Client: The target is a YCII-related domain-containing protein from Actinomycetes.

Target sequence: MPQYAFLIYEKEIPVEDIPPEVMEANLAAPEKIEAMGARIVSEYPMQPGSTATTLQKGGAITDGPFIEGKETVAGVFVVECRDLDQAIAIGKLLPIMDGGIEIRPLHEM

Starting binder: PSFQATLLIEYLEVIIEKAERGEDPDEVRGMAEYFVKALPLFEEVQRKRRARHAELGLPPPNVL

Computed backbone of the complex, before any changes:
Amino acid sequence: MPQYAFLIYEKEIPVEDIPPEVMEANLAAPEKIEAMGARIVSEYPMQPGSTATTLQKGGAITDGPFIEGKETVAGVFVVECRDLDQAIAIGKLLPIMDGGIEIRPLHEM
Amino acid sequence: PSFQATLLIEYLEVIIEKAERGEDPDEVRGMAEYFVKALPLFEEVQRKRRARHAELGLPPPNVL
């Protein structure tokens, strides 16, 4: 089965400000994903975008993420599933507050 | 670690930090009460995943 990367982009908020329904949806998501017949291959939650360091062409080093904006990459996870239609259905299980989820097929190895 | 474990650990760390700073005890208590309710939800999800993995002959899920 093909694999898809899910790049999570969110505007950062304090964890204590996450609404209870959003927290509960996050906690339930892995079981719902697997119930669809998909496999969670890997998960990489990331520290805030303020901890990022960017290396520019030409050797400049800047603090913060490469792409300037309100949303930053909060994490990435990889799911093995049937096709892109299933990957989209999986993405719809995830709560989106201020941001989005970018879904990209991985190269097959 | 999983995204879910990371969220719960971060939530607990905020509870501890606010308590150490002497922040509003009603707010700290409310956060602790929510955490106590959220933890069983997480554990029930992991219980279901472990049971499903065992039925399919898969290794246990990675929850941390």
């Amino acid at each position: 089965m093909p694999q898809y990367a899910f790049l999570i982009y969110e505007k950062e908020i304090p964890v204590e400000d996450i609404p209870p329904e959003v927290m509960e949806a996050n906690l339930a998501a892995p079981e719902k994903i697997e119930a669809m017949g998909a496999r969670i291959v890997s998960e990489y939650p990331m520290q805030p975008g303020s901890t990022a360091t960017t290396l520019q062409k030409g050797g400049a080093i800047t603090d913060g993420p490469f792409i300037e904006g309100k949303e930053t990459v909060a994490g990435v996870f990889v799911v093995e599933c049937r096709d892109l239609d299933q990957a989209i259905a999986i993405g719809k299980l995830l709560p989106i507050m201020d941001g989005g989820i970018e879904i990209r097929p991985l190269h097959e190895m | 670690p999983s995204f879910q474990a990371t969220l719960l650990i971060e939530y607990l760390e905020v509870i501890i930090e606010k308590a150490e700073r002497g922040e509003d005890p009603d707010e700290v208590r409310g956060m602790a009460e929510y955490f106590v309710k959220a933890l069983p939800l997480f554990e029930e999800v992991q219980r279901k995943r472990r049971a499903r993995h065992a039925e399919l002959g898969l290794p246990p899920p990675n929850v941390l």

Consultant: All structures and binding effects here come from computation, not measurement.

Client: If E10L and V14E were made in the starting binder, would you expect stronger or weaker binding?

Consultant: Neither; predicted binding is comparable to before. Both sit in the binder's first helix. L10 only grazes target V15, which the glutamate rested against, while E14 gains contact with V15 but brings a negative charge near target E16. Gains and losses may cancel. The start remains the baseline.

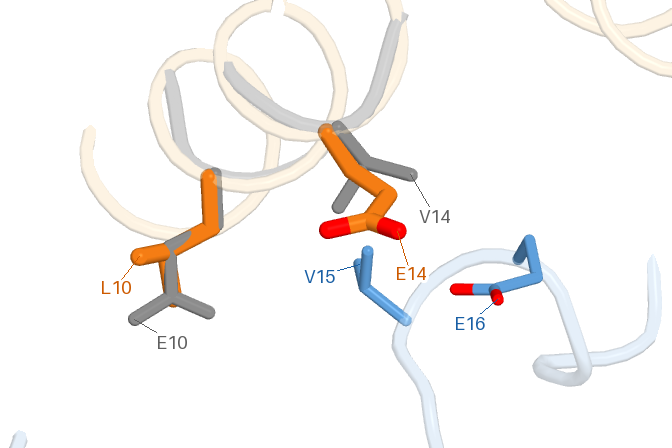
E10L and V14E beside target V15 and E16, with old side chains gray, new ones orange and target residues blue. Dashes in these pictures mark polar contacts in a single prediction; some don't hold up in repeat predictions, and the text doesn't count them.

Client: Give me a call on F3R: keep, cut, or indifferent?

Consultant: Indifferent; modelled binding is flat. Binder F3, early in the first helix, lies against target E43, Y44, P45, G75, V76 and F77. Arginine retains the P45 contact and the backbone hydrogen bond to E43, and adds a salt bridge to target E10 and a hydrogen bond to target N26. These polar links plausibly offset the lost packing.

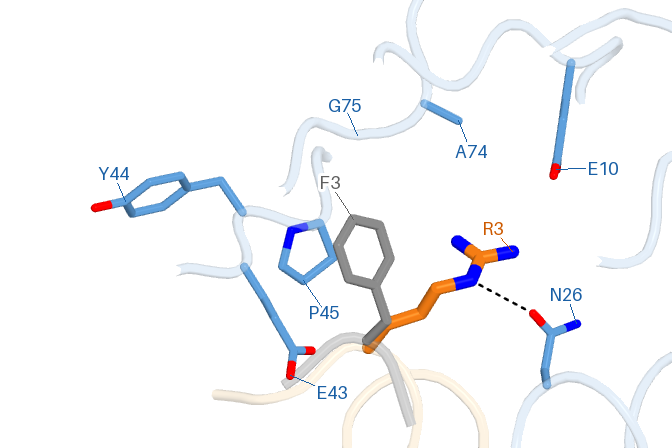
F3R among target E10, N26, E43, Y44, P45 and G75.

Client: Does binding get worse or better with Q4R and V14N?

Consultant: Far worse, the predictions say. Binder Q4 hydrogen-bonds to the backbone of target N26 and nestles against L27 and P30, whereas binder V14 only skims the target. The mutant has no reliable bound arrangement. I suspect the longer, charged arginine fits the glutamine's site poorly, but this design doesn't separate the two mutations.

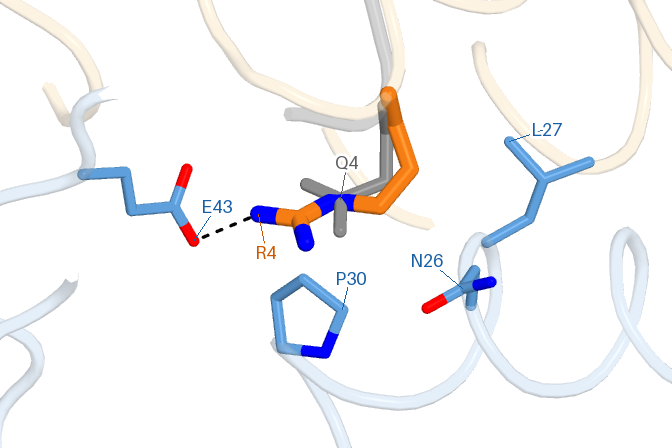
Q4R with target N26, L27, P30 and E43.

Client: Categorise A38G with R52F: affinity-enhancing, affinity-reducing, or affinity-neutral.

Consultant: Affinity-reducing, as computed. Both are in the binder's second helix. F52 still touches target E34 but cannot make arginine's hydrogen bond to its backbone, and binder K18 loses its salt bridge to target E16. G38, like the alanine, hardly reaches target L27, though glycine may loosen the helix. Either mutation could be responsible.

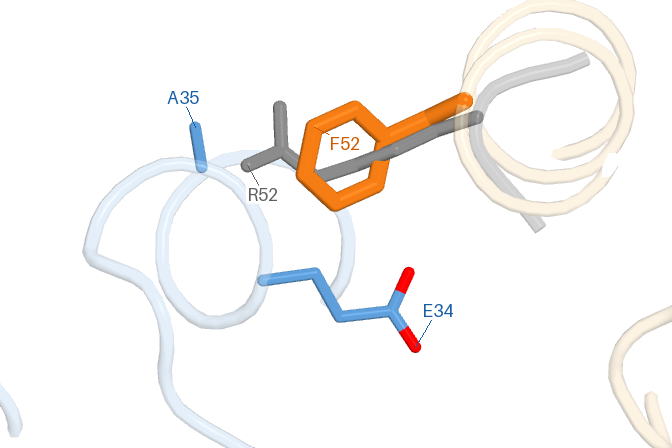
R52F beside target E34 and A35.

Client: Would Q4L alone give a stronger or weaker binder?

Consultant: A far weaker one is predicted, with no dependable placement on the target. Leucine is close to glutamine in size and might seem suited to target L27 and P30, but its side chain cannot hydrogen-bond to the backbone of target N26. I infer that this precisely placed bond helps anchor the binder.

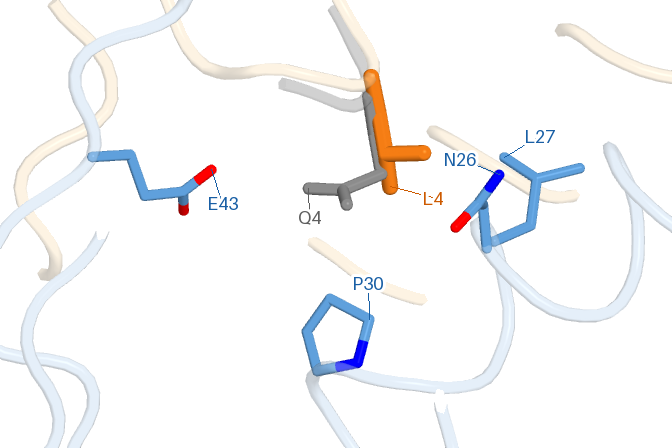
Q4L with target N26, L27, P30 and E43.

Client: What's your call on F3I with R49A: keep, cut, or indifferent?

Consultant: Cut; predicted binding worsens sharply, and no convincing complex forms. Binder F3's ring against the target's strands gives way to a smaller, branched side chain. In the second helix, alanine removes the arginine that lay along target P30 and E31 and formed a salt bridge with E34. Two patches change together, so I can't divide the blame.

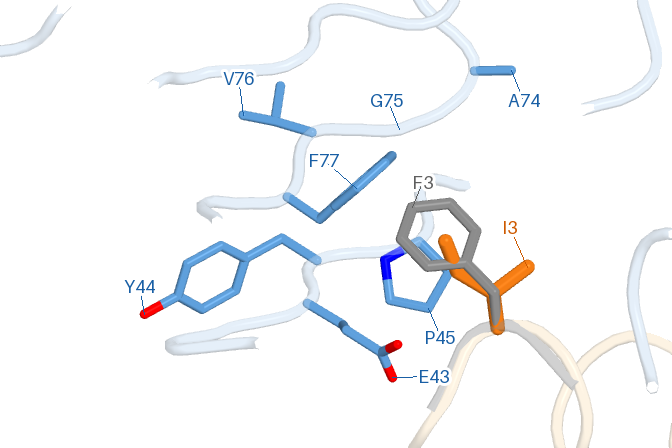
F3I with target E43, Y44, P45, G75, V76 and F77.

Client: Is binding worse or better with Y34L and A38D?

Consultant: Most likely neither, going by the predictions. In the binder's second helix, L34 keeps tyrosine's contact with target P20 but loses M23. Binder D38 now meets target L27, though it sits near the like-charged target E24, which gains a salt bridge from binder K37. The exchanges seem to balance, and the baseline stays.

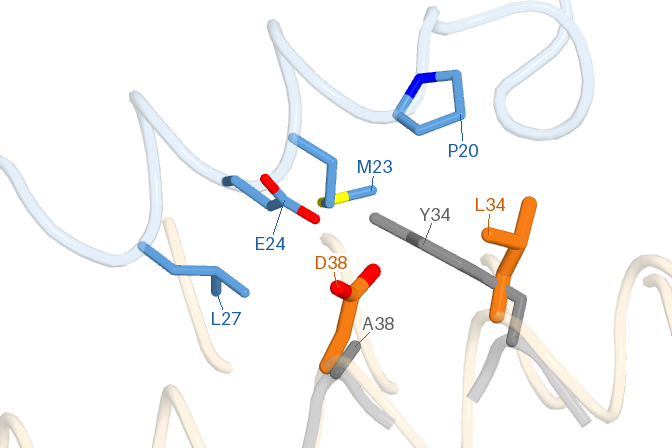
Y34L and A38D with target P20, M23, E24 and L27.

Client: How would you categorise the effect of S2R with E10L on affinity?

Consultant: Affinity-reducing, by prediction. Binder S2, in the opening loop, brushes target E43 and P45; arginine finds no lasting partner. L10 maintains contact with target V15, but binder F3 loses target Y44, G75 and V76. Since E10L is tolerated alongside V14E, S2R may be unsettling its neighbour, though it isn't tested alone.

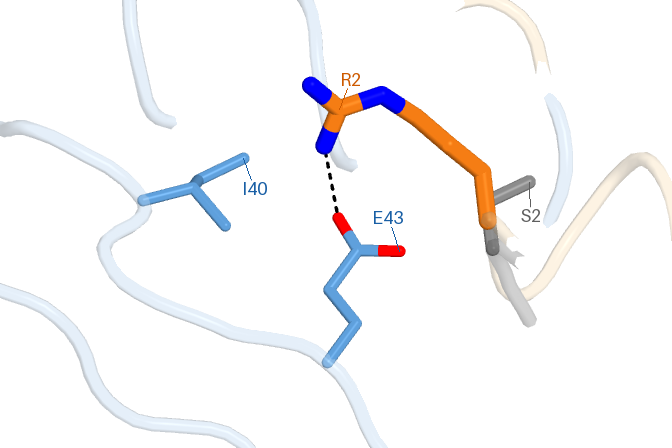
S2R near target I40 and E43.

Client: With F3M and M31I, would you call the binder stronger or weaker?

Consultant: Neither; computed binding is comparable. Binder M3 preserves the backbone hydrogen bond to target E43 and most of phenylalanine's packing, suggesting that a flexible hydrophobic chain can stand in for the ring. In the second helix, I31 touches target E16 as methionine did. Neither mutation is carried forward.

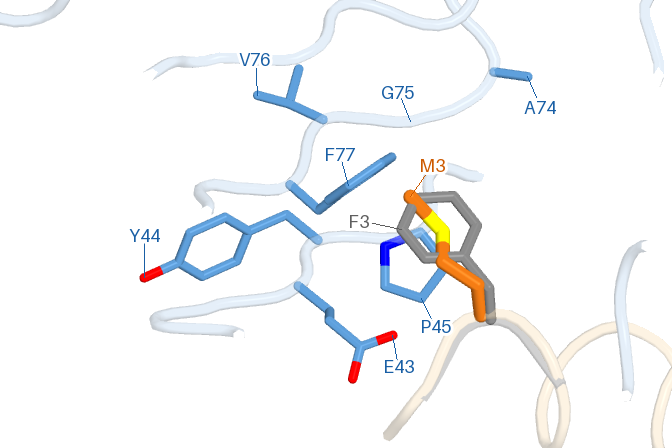
F3M with target E43, Y44, P45, G75, V76 and F77.

Client: Give me a call on E10T with E44A.

Consultant: Keep; predicted binding improves, and this becomes the baseline. Binder T10 still rests on target V15, while position 44, in the second helix, makes no consistent target contact before or after. The contacts don't explain the gain; some are even lost. Removing two negative charges might suit this glutamate-rich target surface.

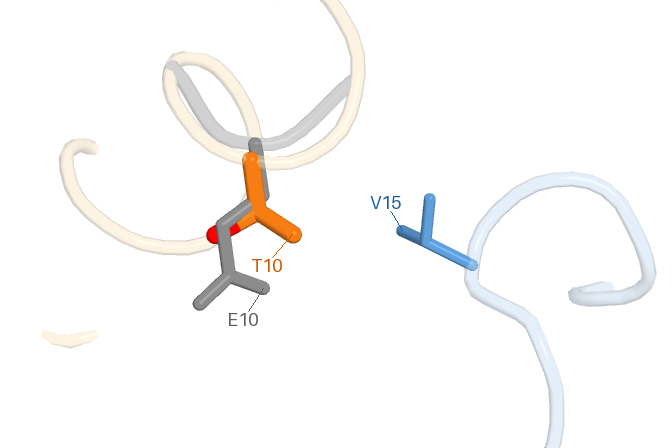
E10T beside target V15.

Client: On that baseline, does binding get worse or better with V14Y and K18N?

Consultant: Worse is the expectation. Binder Y14 keeps the contact with target V15 and adds packing and a hydrogen bond to E16. But the shorter, neutral N18 gives up lysine's salt bridge to that glutamate, and binder M31 loses touch with it too. The new hydrogen bond may not repay those losses.

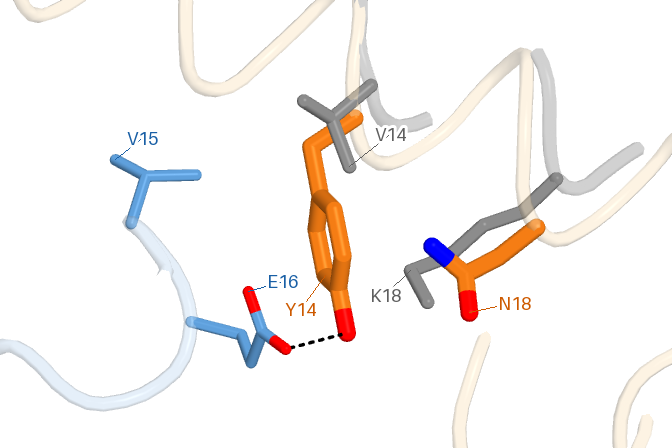
V14Y and K18N with target V15 and E16.

Client: Is E27T with F42M affinity-enhancing, affinity-reducing, or affinity-neutral?

Consultant: Affinity-reducing in the model. In the binder's second helix, T27 removes a negative charge near target E16, which looks helpful. M42 still meets target L27, though perhaps less snugly than the broad phenylalanine ring. Binder R52 also loses its hydrogen bond to the backbone of target E34. No single cause is isolated.

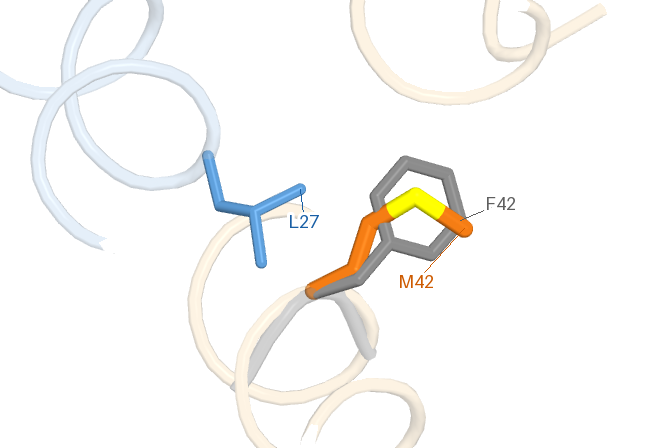
F42M beside target L27.

Client: If L7Y and H53K were made, would the result be stronger or weaker?

Consultant: Weaker, as predicted. In the first helix, Y7 contacts target M23 just as leucine did, so its bulk gains no new partner. In the second, K53 replaces histidine's hydrogen bond and packing with a salt bridge to the same target E34. Binder R52 loses its bond to the E34 backbone and picks up target E31 and A35. Extra salt bridges evidently don't guarantee a gain.

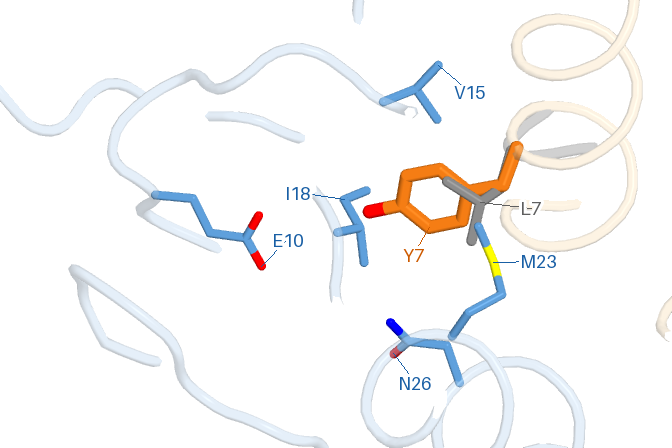
L7Y among target E10, V15, I18, M23 and N26.

Client: Keep, cut, or indifferent on L8I with Y34W?

Consultant: Cut; modelled binding worsens. Binder I8 still touches target L27. W34 retains target P20 and M23 and also reaches L27, while binder F42 loses its contact there. The larger ring may crowd out F42, or isoleucine's branching may suit the first helix less well.

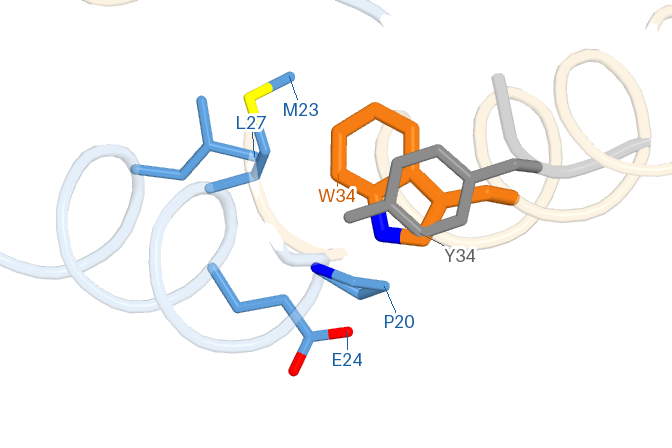
Y34W with target P20, M23, E24 and L27.

Client: Can you tell me whether binding gets worse or better with T10Q and V14A?

Consultant: Most likely neither, as computed. Both new side chains only graze target V15, where the old ones sat against it. Meanwhile binder L7 regains target N26, and binder Y11 regains target E16. The first helix seems able to redistribute its contacts, and the baseline is unchanged.

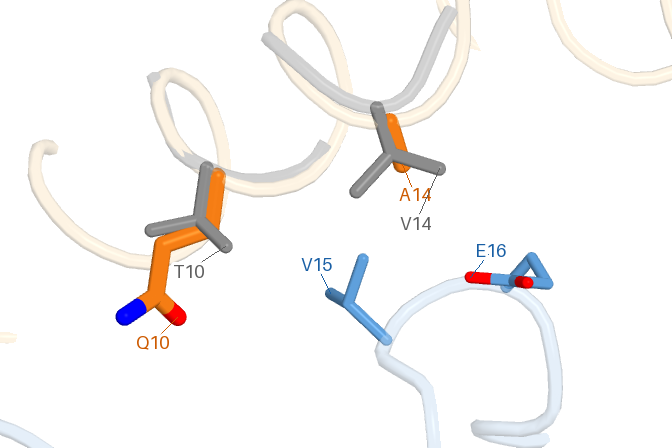
T10Q and V14A with target V15 and E16.

Client: Which category fits Y11W with R52Y?

Consultant: Affinity-reducing, according to the predictions. Binder W11 keeps target V15 and M23 and adds E16. Y52 preserves both arginine's packing against target E34 and the hydrogen bond to its backbone. The contacts don't account for the decline, though losing a positive charge beside an acidic patch might.

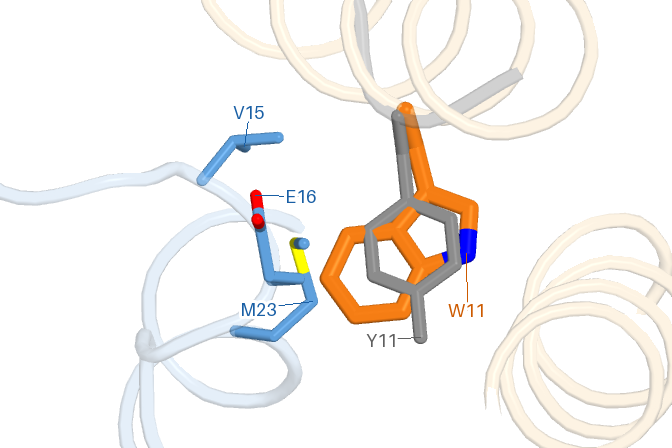
Y11W with target V15, E16 and M23.

Client: Would Q46N make a stronger or weaker binder?

Consultant: Stronger, by prediction, so it joins E10T and E44A in the baseline. The mutation shortens an amide side chain in the second helix by one carbon. Neither version makes a persistent target contact, so the interface offers no explanation.

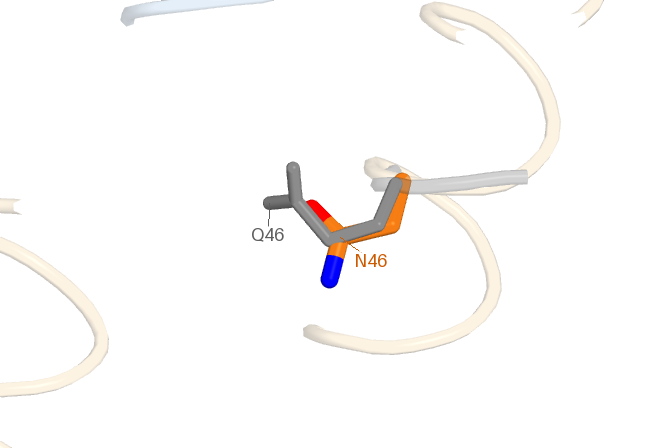
Q46N, with no target residue close enough to be drawn.

Client: What's your call on P40K with V45Y?

Consultant: Keep; computed binding improves, and both enter the baseline. Binder Y45 retains valine's contact with target A28 and extends to E31. Binder R52 gains a salt bridge to target E31 and contact with A35. Position 40 has no steady target partner, but replacing proline may stabilise the second helix, and lysine adds positive charge. Either mutation, or both, could contribute.

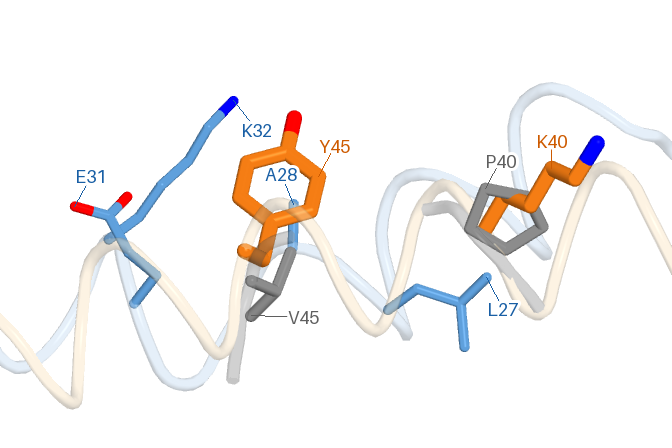
P40K and V45Y with target L27, A28, E31 and K32.

Client: Which design is best overall?

Consultant: The one carrying E10T, P40K, E44A, V45Y and Q46N. It is predicted to bind far better than the start, with a confidently modelled interface.

Its sequence: PSFQATLLITYLEVIIEKAERGEDPDEVRGMAEYFVKALKLFEAYNRKRRARHAELGLPPPNVL

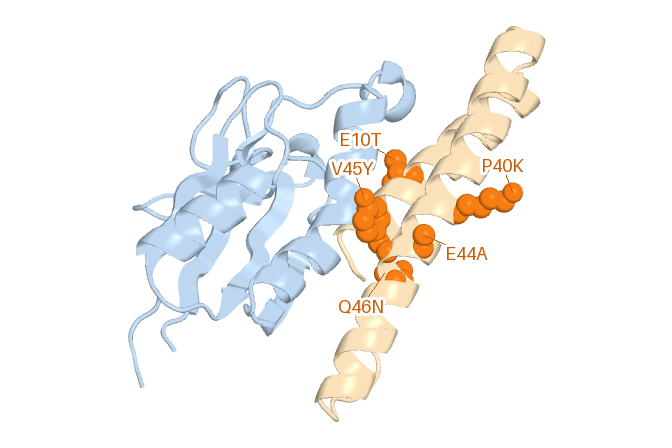
The whole final complex, with the target pale blue, the binder pale orange and side chains that differ from the start as orange spheres.

Client: So what does this target want from a binder?

Consultant: On the binder's first helix, the predictions most clearly favor glutamine at 4, bonded to the backbone of target N26. Position 3 suits phenylalanine or methionine against the target's strands, though arginine does comparably through polar contacts. Binder L7 and L8 cover target M23 and L27, T10, Y11 and V14 meet target V15, and K18 pairs with target E16.

On the second helix, they favor aromatics, with Y34 on target P20 and M23, F42 on target L27, and Y45 on target A28 and E31. Binder R49, R52 and H53 then supply charge and hydrogen bonding to target E31 and E34. Away from the contacts, they favor N46 and, less certainly, K40 and A44.

Above all, they disfavor replacing binder Q4 or combining F3I with R49A. Aromatics at 52, bulkier rings at 7, 11 or 34, and removal of K18 also look unfavorable, though each appears only alongside another mutation.